The target is a restriction endonuclease type II-like domain-containing protein from Mycobacterium.

Target sequence: MQAVIAEHTGARGLVRLRAVLPLIDGGAESPQETWTRLVLIDAGLPKPQTQIRVFDDYGDFVARIDLGYEQLRVGVEYDGPQHWTDPAQRARDIERSTALLDLGWTIIRVTSELLWYRRGTFVGRVDAAMRAAGWRP

Starting binder, a minibinder: QSFSSFYAEEFLREMRDLLQRIERRLEGSDDPEDREILREVRALLRAVEILLEEARAERARARRR

Every structure and every binding outcome discussed here is a computed estimate taken from predicted interfaces; nothing has been measured in the laboratory.

Problem: Four substitutions are made in the starting binder: Tyr7Asn, Phe11Ser and Arg25Thr in helix 1, and Glu53Ser in helix 2. Two aromatic and two charged side chains become small polar ones. Does the design improve?

Solution: It ranks worse, so the starting binder remains the current lead. Neither version settles into a binding arrangement the model trusts, so there are no reliable contacts at these four positions, before or after, and the drop cannot be explained from them.

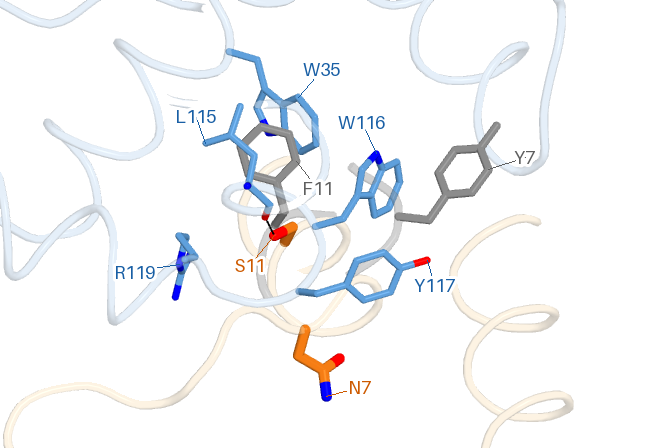
Binder substitutions Phe11Ser and Tyr7Asn near target Trp35, Leu115, Trp116, Tyr117 and Arg119, with the old side chains gray, the new ones orange and the target blue. In every panel, a dashed line is a polar contact in that particular model; some don't hold up in repeat predictions, and the text doesn't count them.

Problem: From the same starting binder, Phe11Leu trims an aromatic in helix 1, while Glu36Arg reverses a charge and Val41Ala shortens a side chain in helix 2. What happens to the ranking?

Solution: This design ranks far better and becomes the current lead. A trusted pose now appears, in which binder Leu11 rests against target Tyr117 and Ala41 just reaches target Leu38. Arg36 lies near target Arg37, a pairing of like charges that looks unfavorable by itself. Leucine's smaller bulk may suit the spot beside Tyr117, but the three substitutions arrive together and none can be credited alone.

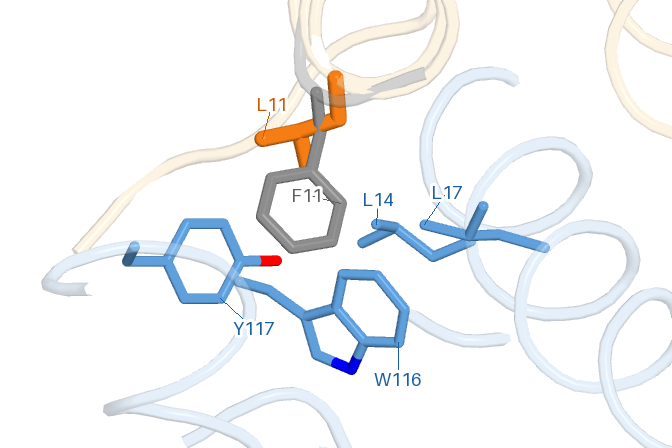
Binder substitution Phe11Leu near target Leu14, Leu17, Trp116 and Tyr117, with the old binder laid onto the new pose.

Problem: Now Gln1Arg changes the N-terminal loop, Leu18Ala and Leu19Pro alter neighbors in helix 1, and Ala47Pro alters helix 2. Can the current lead absorb them?

Solution: The combination is predicted to destabilize the complex severely, and it is dropped. In the current lead, Leu18 lies against target Trp35, Leu38, Val39 and Asp42, Leu19 also covers Trp35, and Ala47 lightly meets Val20 and Leu23. None of this survives in a trusted pose. Proline fits poorly inside a helix, so the two prolines are a likely cause, though the loss of leucine bulk may matter too.

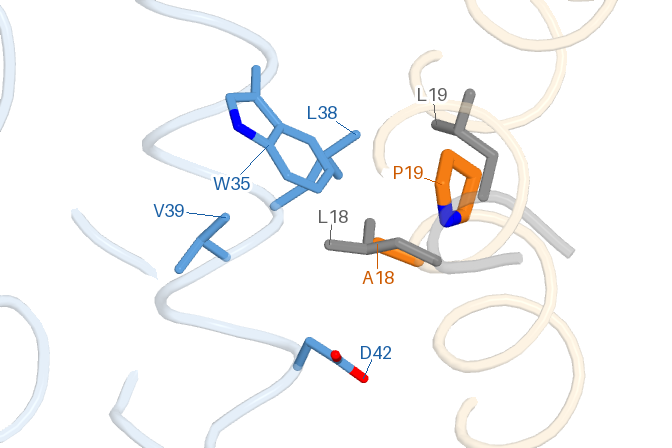
Binder substitutions Leu18Ala and Leu19Pro near target Trp35, Leu38, Val39 and Asp42.

Problem: Four milder substitutions fall in helix 1: Tyr7Glu, Glu14Asp, Leu18Val and Ile22Val. Three of them keep the character of the side chain while making it smaller. Better or worse?

Solution: Better: predicted affinity rises, and all four are carried into the new current lead. Asp14 keeps the salt bridge that Glu14 made with target Arg119. Val18 holds on to Trp35 and Asp42 but gives up Leu38 and Val39; Val22 keeps Asp42 but loses Leu38 and Ile41. Position 7 has no steady contact either way. Since the listed contacts mostly shrink, they do not explain the gain.

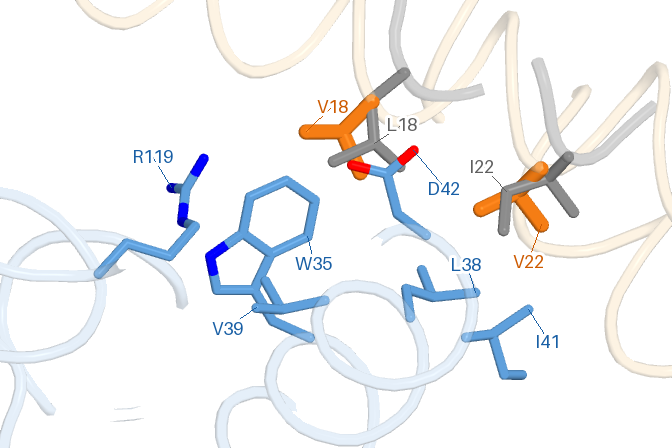
Binder substitutions Leu18Val and Ile22Val near target Trp35, Leu38, Val39, Ile41, Asp42 and Arg119.

Problem: Gln1Phe and Ser2Thr modify the N-terminus, Arg21Lys swaps one positive side chain for another in helix 1, and Ile37Pro enters helix 2. How does this design fare?

Solution: It is far inferior by the score, and the current lead stands. There, Arg21 forms a salt bridge with target Asp42, and Ile37 lies against target Arg37 and Lys47. With the substitutions, no dependable pose is left. Lysine retains the positive charge, so the proline, which disfavors a helix, is the more obvious suspect; the design does not test it separately.

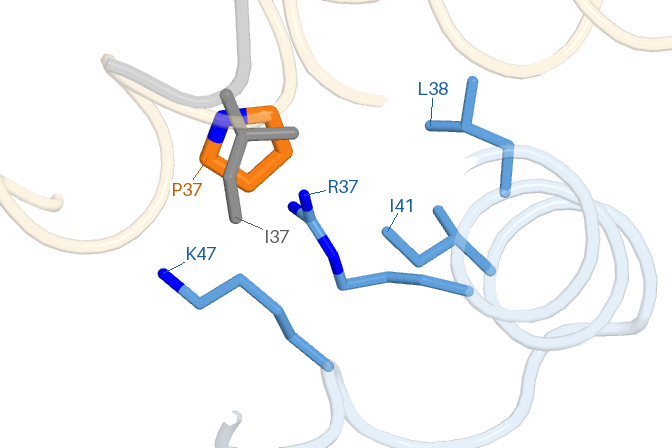
Binder substitution Ile37Pro near target Arg37, Leu38, Ile41 and Lys47.

Problem: Gln1Met, Ser2Tyr and Leu19Trp all enlarge side chains, two at the N-terminus and one within helix 1. Does extra bulk help?

Solution: Predicted affinity falls sharply, and the design is set aside. New contacts do form: Met1 meets target Leu17 and Tyr117, and Tyr2 meets Ala6, with a hydrogen bond to its backbone. But the pose shifts, and Trp19 has no steady contact where Leu19 had covered target Trp35. Tryptophan may simply be too large for leucine's place.

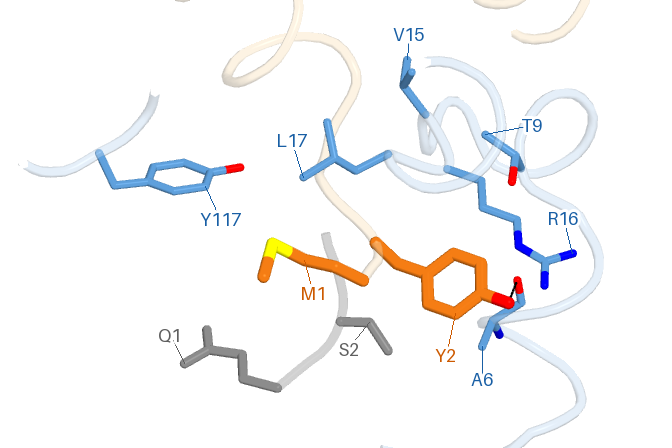
Binder substitutions Ser2Tyr and Gln1Met near target Ala6, Thr9, Val15, Arg16, Leu17 and Tyr117, with the old binder laid onto the new pose.

Problem: Two tryptophans enter helix 1 through Leu11Trp and Arg25Trp. One replaces a greasy side chain, the other a charged one. What should we expect?

Solution: The pair ranks far worse than the current lead, which is kept. Before the change, Leu11 sits against target Trp116 and Tyr117, and Arg25 hydrogen-bonds to the backbone of target Ile41. Afterward the model offers no reliable pose. Tryptophan is much bulkier than leucine and lacks arginine's charge, so either swap could be responsible.

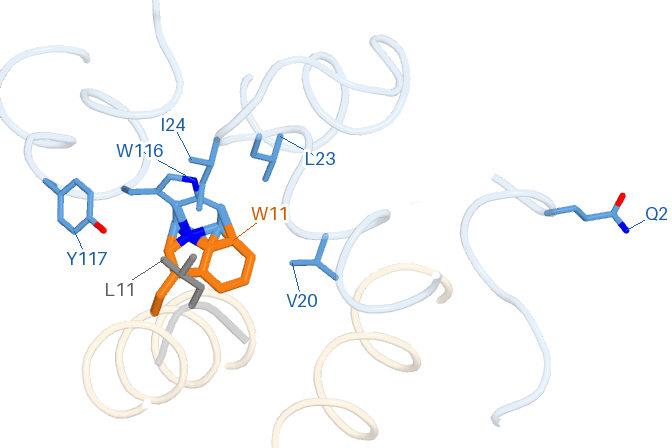
Binder substitution Leu11Trp near target Gln2, Val20, Leu23, Ile24, Trp116 and Tyr117.

Problem: Glu10Ala removes a charge from helix 1, and Ala55Leu adds greasy bulk to helix 2. Is this an improvement?

Solution: Yes, this design ranks better and both substitutions are carried forward. Neither position has a steady target contact before or after. The visible difference lies elsewhere, where binder Glu40 gains a salt bridge with target Arg37. Opposite charges attract, so that contact may contribute, but how the two substitutions bring it about is not evident.

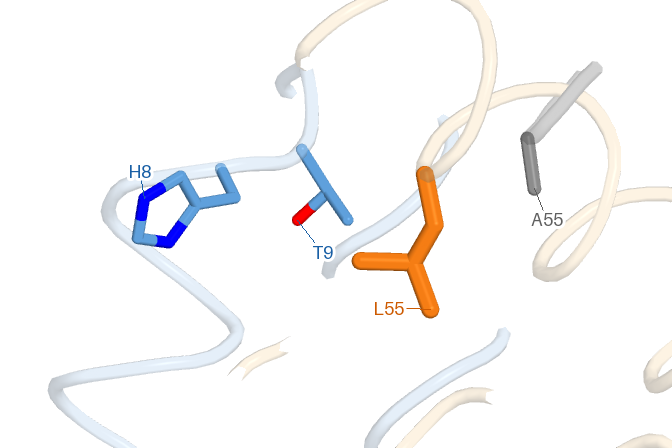
Binder substitution Ala55Leu near target His8 and Thr9.

Problem: Phe3Trp, Ala8His and Leu19Ser change helix 1, while Ile37Tyr changes helix 2. Does the new mix of aromatic and polar groups pay off?

Solution: The design is predicted to destabilize the complex by a wide margin, and is not kept. Trp3 leaves target Met1 for Tyr117, where it also gains a hydrogen bond. Ser19, however, only grazes Leu38 where Leu19 had covered Trp35, and Tyr37 keeps Arg37 but loses Ile41 and Lys47. The pose moves, and binder Glu33 loses its salt bridge with target Arg37. Small, polar serine is probably a poor cover for a tryptophan.

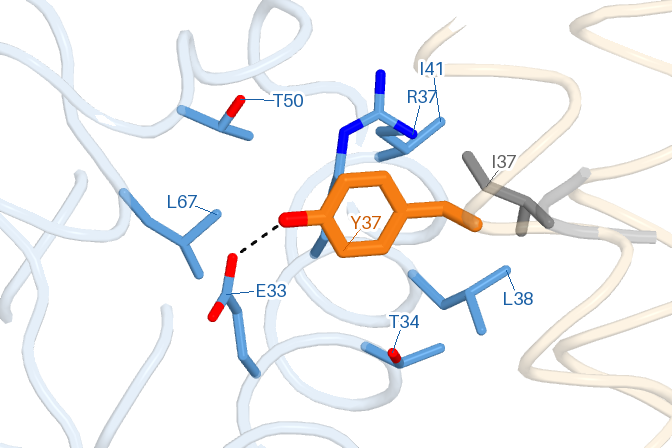
Binder substitution Ile37Tyr near target Glu33, Thr34, Arg37, Leu38, Ile41, Thr50 and Leu67.

Problem: Helix 1 takes Leu12Ile, Asp14Ser and Met15Glu, and helix 2 takes Glu54Asp. Charge is removed at one site and introduced at the next. What is the result?

Solution: Far worse, and the current lead is unchanged. In it, Asp14 pairs with target Arg119, and Met15 nestles among Val20, Trp35 and Trp116. Leu12 and Glu54 make only light contacts, with Val20 and with Thr9 and Gly13 respectively. The variant has no trusted pose. A charged glutamate is likely to be unwelcome in Met15's greasy surroundings, although the other changes are not ruled out.

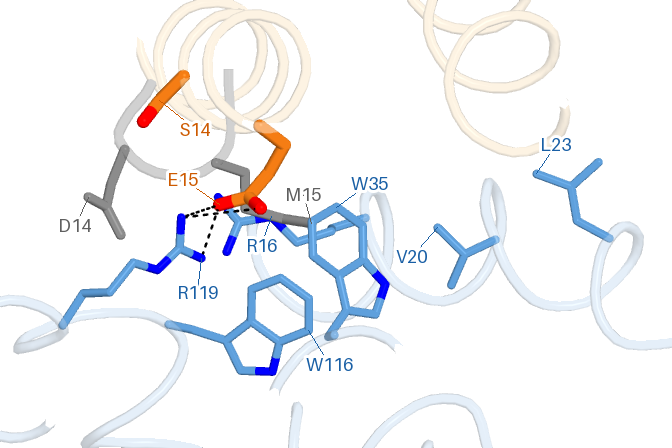
Binder substitutions Met15Glu and Asp14Ser near target Arg16, Val20, Leu23, Trp35, Trp116 and Arg119.

Problem: Phe3Glu, Ser4Glu and Leu26Tyr alter helix 1, and Ile37Ala cuts back a side chain in helix 2. Where does this design rank?

Solution: It is superior by the score and becomes the current lead, with all four substitutions. Tyr26 now lies against target Ile41 and Lys47, where Leu26 had no steady contact. Ala37 only skims Leu38, Ile41 and Lys47, and Glu3 gives up Met1, while Glu4 lightly meets Arg12. The pose shifts, and binder Arg25 gains a salt bridge with target Asp42. Tyrosine's larger surface may help, but the set was not separated.

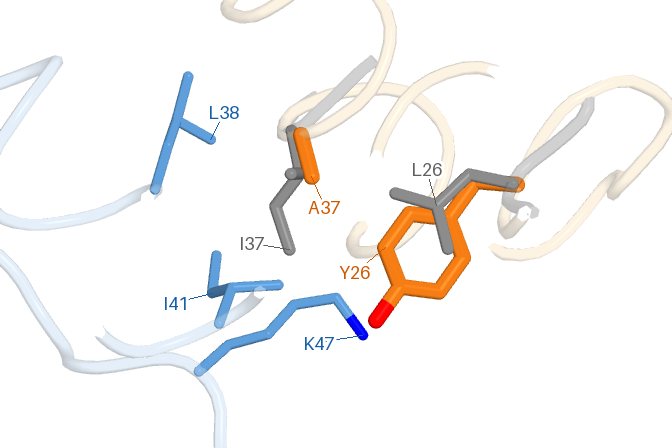
Binder substitutions Ile37Ala and Leu26Tyr near target Leu38, Ile41 and Lys47, with the old binder laid onto the new pose.

Problem: Val22Ser falls in helix 1; Glu33Asp, Arg36Met and Leu55Val fall in helix 2. Several are close relatives in size or charge. Are they tolerated?

Solution: Together they are not: predicted affinity falls steeply, and the current lead is retained. Its Val22 touches target Asp42, its Glu33 pairs with Arg37 and reaches Lys47, and its Leu55 covers Arg16. Arg36 hydrogen-bonds to Thr50 despite sitting near Arg37. The variant yields no dependable pose. Methionine cannot replace arginine's polar contact, which is one possible reason among four.

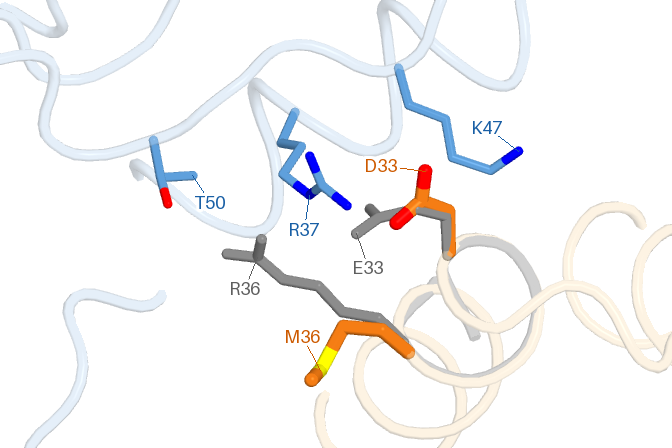
Binder substitutions Arg36Met and Glu33Asp near target Arg37, Lys47 and Thr50, with the variant laid onto the earlier design's pose.

Problem: Asp14Leu in helix 1 and Glu33Val in helix 2 erase negative charges, while Ala37Lys and Ala41Gln lengthen two small side chains in helix 2. What follows?

Solution: This design ranks far worse and goes no further. Asp14 had paired with target Arg119 and Glu33 with target Arg37; Ala37 and Ala41 had made only slight contacts, both reaching Leu38. No reliable pose remains. Losing two negative partners for target arginines is a reasonable explanation, though the longer side chains may also interfere.

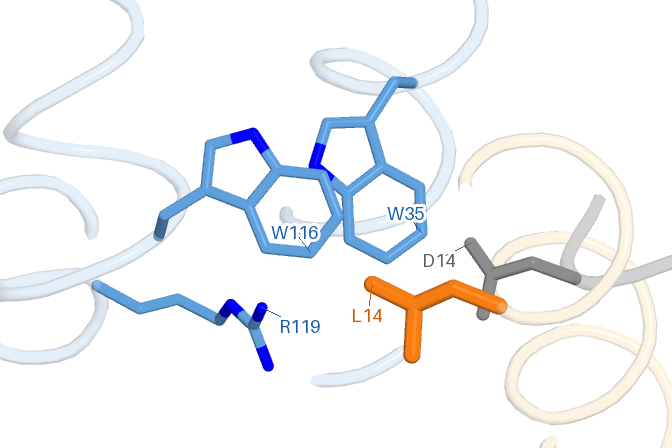
Binder substitution Asp14Leu near target Trp35, Trp116 and Arg119.

Problem: Tyr26Arg places a positive charge in helix 1, and Leu55Glu places a negative one in helix 2. Does adding charge strengthen the predicted interface?

Solution: No, the pair is predicted to destabilize the complex strongly, and the current lead holds. Tyr26 had rested on target Ile41 and Lys47, and Leu55 on Arg16; the trusted pose is lost. Arginine beside Lys47 would bring like charges together, a plausible penalty. Glutamate near Arg16 has no such problem, so charge alone does not account for both changes.

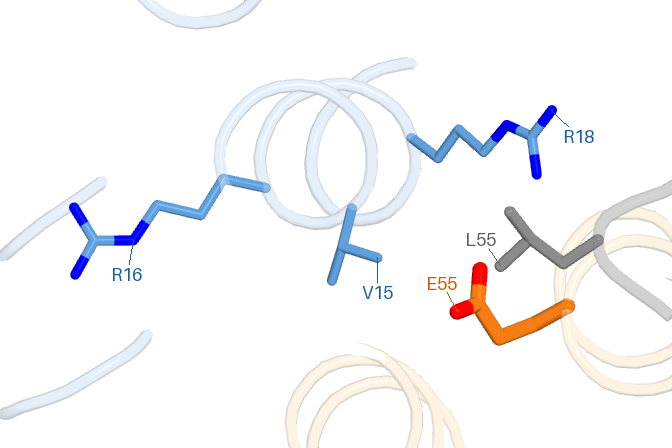
Binder substitution Leu55Glu near target Val15, Arg16 and Arg18.

Problem: Glu4Phe and Arg25Ile both replace a charged side chain in helix 1 with a hydrophobic one. Is the trade worthwhile?

Solution: It ranks far worse, so neither substitution is kept. Phe4 gains contact with target His8 and Gly10, where Glu4 only brushed Arg12. Ile25 has no steady contact, whereas Arg25 had formed a salt bridge with Asp42 and hydrogen bonds to the backbone of Ile41 and Asp42. Isoleucine has no charge with which to answer Asp42, which probably outweighs what Phe4 gains.

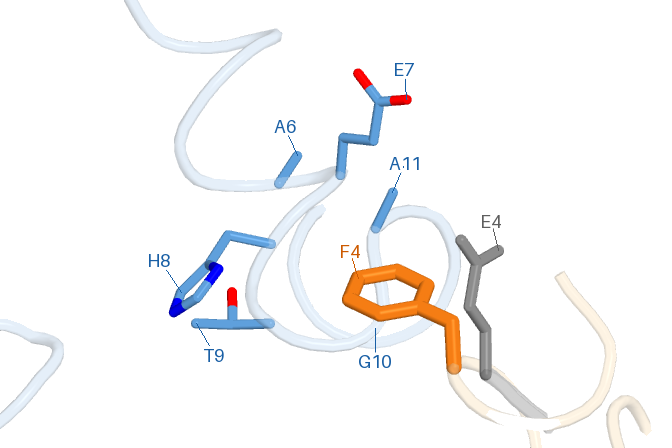
Binder substitution Glu4Phe near target Ala6, Glu7, His8, Thr9, Gly10 and Ala11, with the old binder laid onto the new pose.

Problem: Arg21Asn removes a positive charge from helix 1, and Glu58Asp shortens a negative side chain in helix 2. How much do these matter?

Solution: A great deal, as a pair: the design is far inferior by the score and is discarded. Asn21 merely grazes target Asp42, losing Arg21's salt bridge, and Asp58 no longer reaches Arg16, which Glu58 had paired with. The pose shifts and binder Arg25 loses its own salt bridge with Asp42. Weaker charge pairing is the likely common thread.

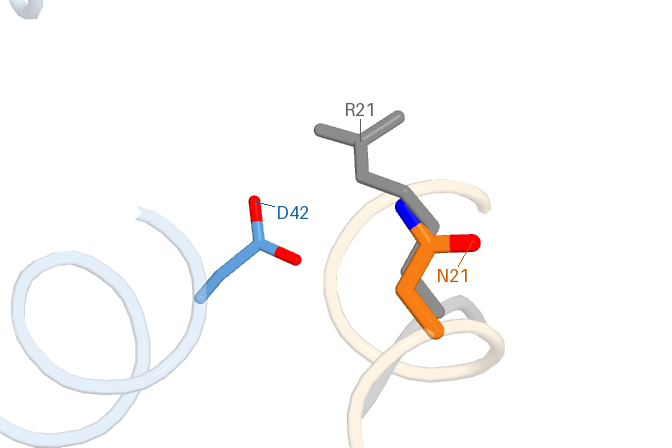
Binder substitution Arg21Asn near target Asp42.

Problem: Ser5Arg and Glu9Met change helix 1, while Leu51Gly and Arg64Ala change helix 2. Does the ranking move?

Solution: Hardly at all; predicted affinity stays about level, and the current lead is kept. Gly51 only skims target Val20, where Leu51 had made fuller contact, and Leu11 loses Trp116. Arg5 lightly meets Arg16, and binder Glu40 adds contact with target Arg37. Positions 9 and 64 have no steady contacts. Small losses and gains may offset one another.

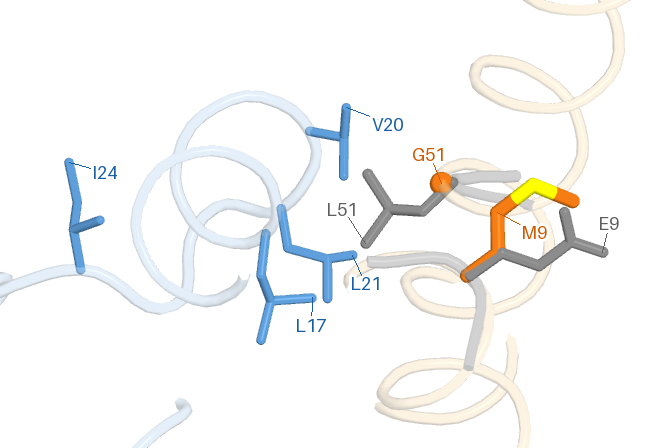
Binder substitutions Leu51Gly and Glu9Met near target Leu17, Val20, Leu21 and Ile24.

The current lead at this point is the overall best, the design that gained Phe3Glu, Ser4Glu, Leu26Tyr and Ile37Ala. It ranks far better than the starting binder.

Final binder: QSEESFEAEALLRDMRDVLQRVERRYEGSDDPEDRRALREARALLRAVEILLEELRAERARARRR

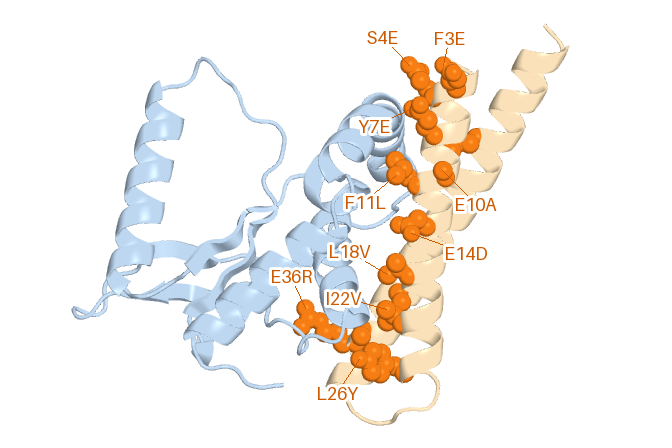
The whole final complex, with the target pale blue, the binder pale orange and the side chains that differ from the start shown as orange spheres.

What, then, do the predictions favor against this target? First, hydrophobic side chains of moderate size around target Trp35, Trp116 and Tyr117: Leu11, Met15, Val18 and Leu19 in helix 1, with Leu44 in helix 2 meeting Thr34 and Trp35. Proline, tryptophan and serine at position 19 all appear in designs that rank far worse, always alongside other changes.

Second, they favor charges that answer the target's own. Arg21 and Arg25 face Asp42, Asp14 faces Arg119, Glu33 and Glu40 face Arg37, Asp34 faces Lys47, and Glu58 faces Arg16. Length may matter as well as sign, since designs with Lys21, Asp33 or Asp58 fall far behind, though never through that change alone. Arg36 is a caution against simple rules: it sits near Arg37, yet it also reaches Thr50.

Third, Tyr26 suits Ile41 and Lys47 in the best design, and Leu55 covers Arg16. Position 37 accepts isoleucine or alanine, while proline, tyrosine and lysine there occur only in losing combinations. Position 51 seems more forgiving, as glycine appears in a design that ranks about level.

What to avoid, on this evidence, is proline within the helices, a charge in Met15's greasy surroundings, and the loss of the arginines facing Asp42. Most substitutions were tried in groups, so these remain leads for single-change tests, not settled rules.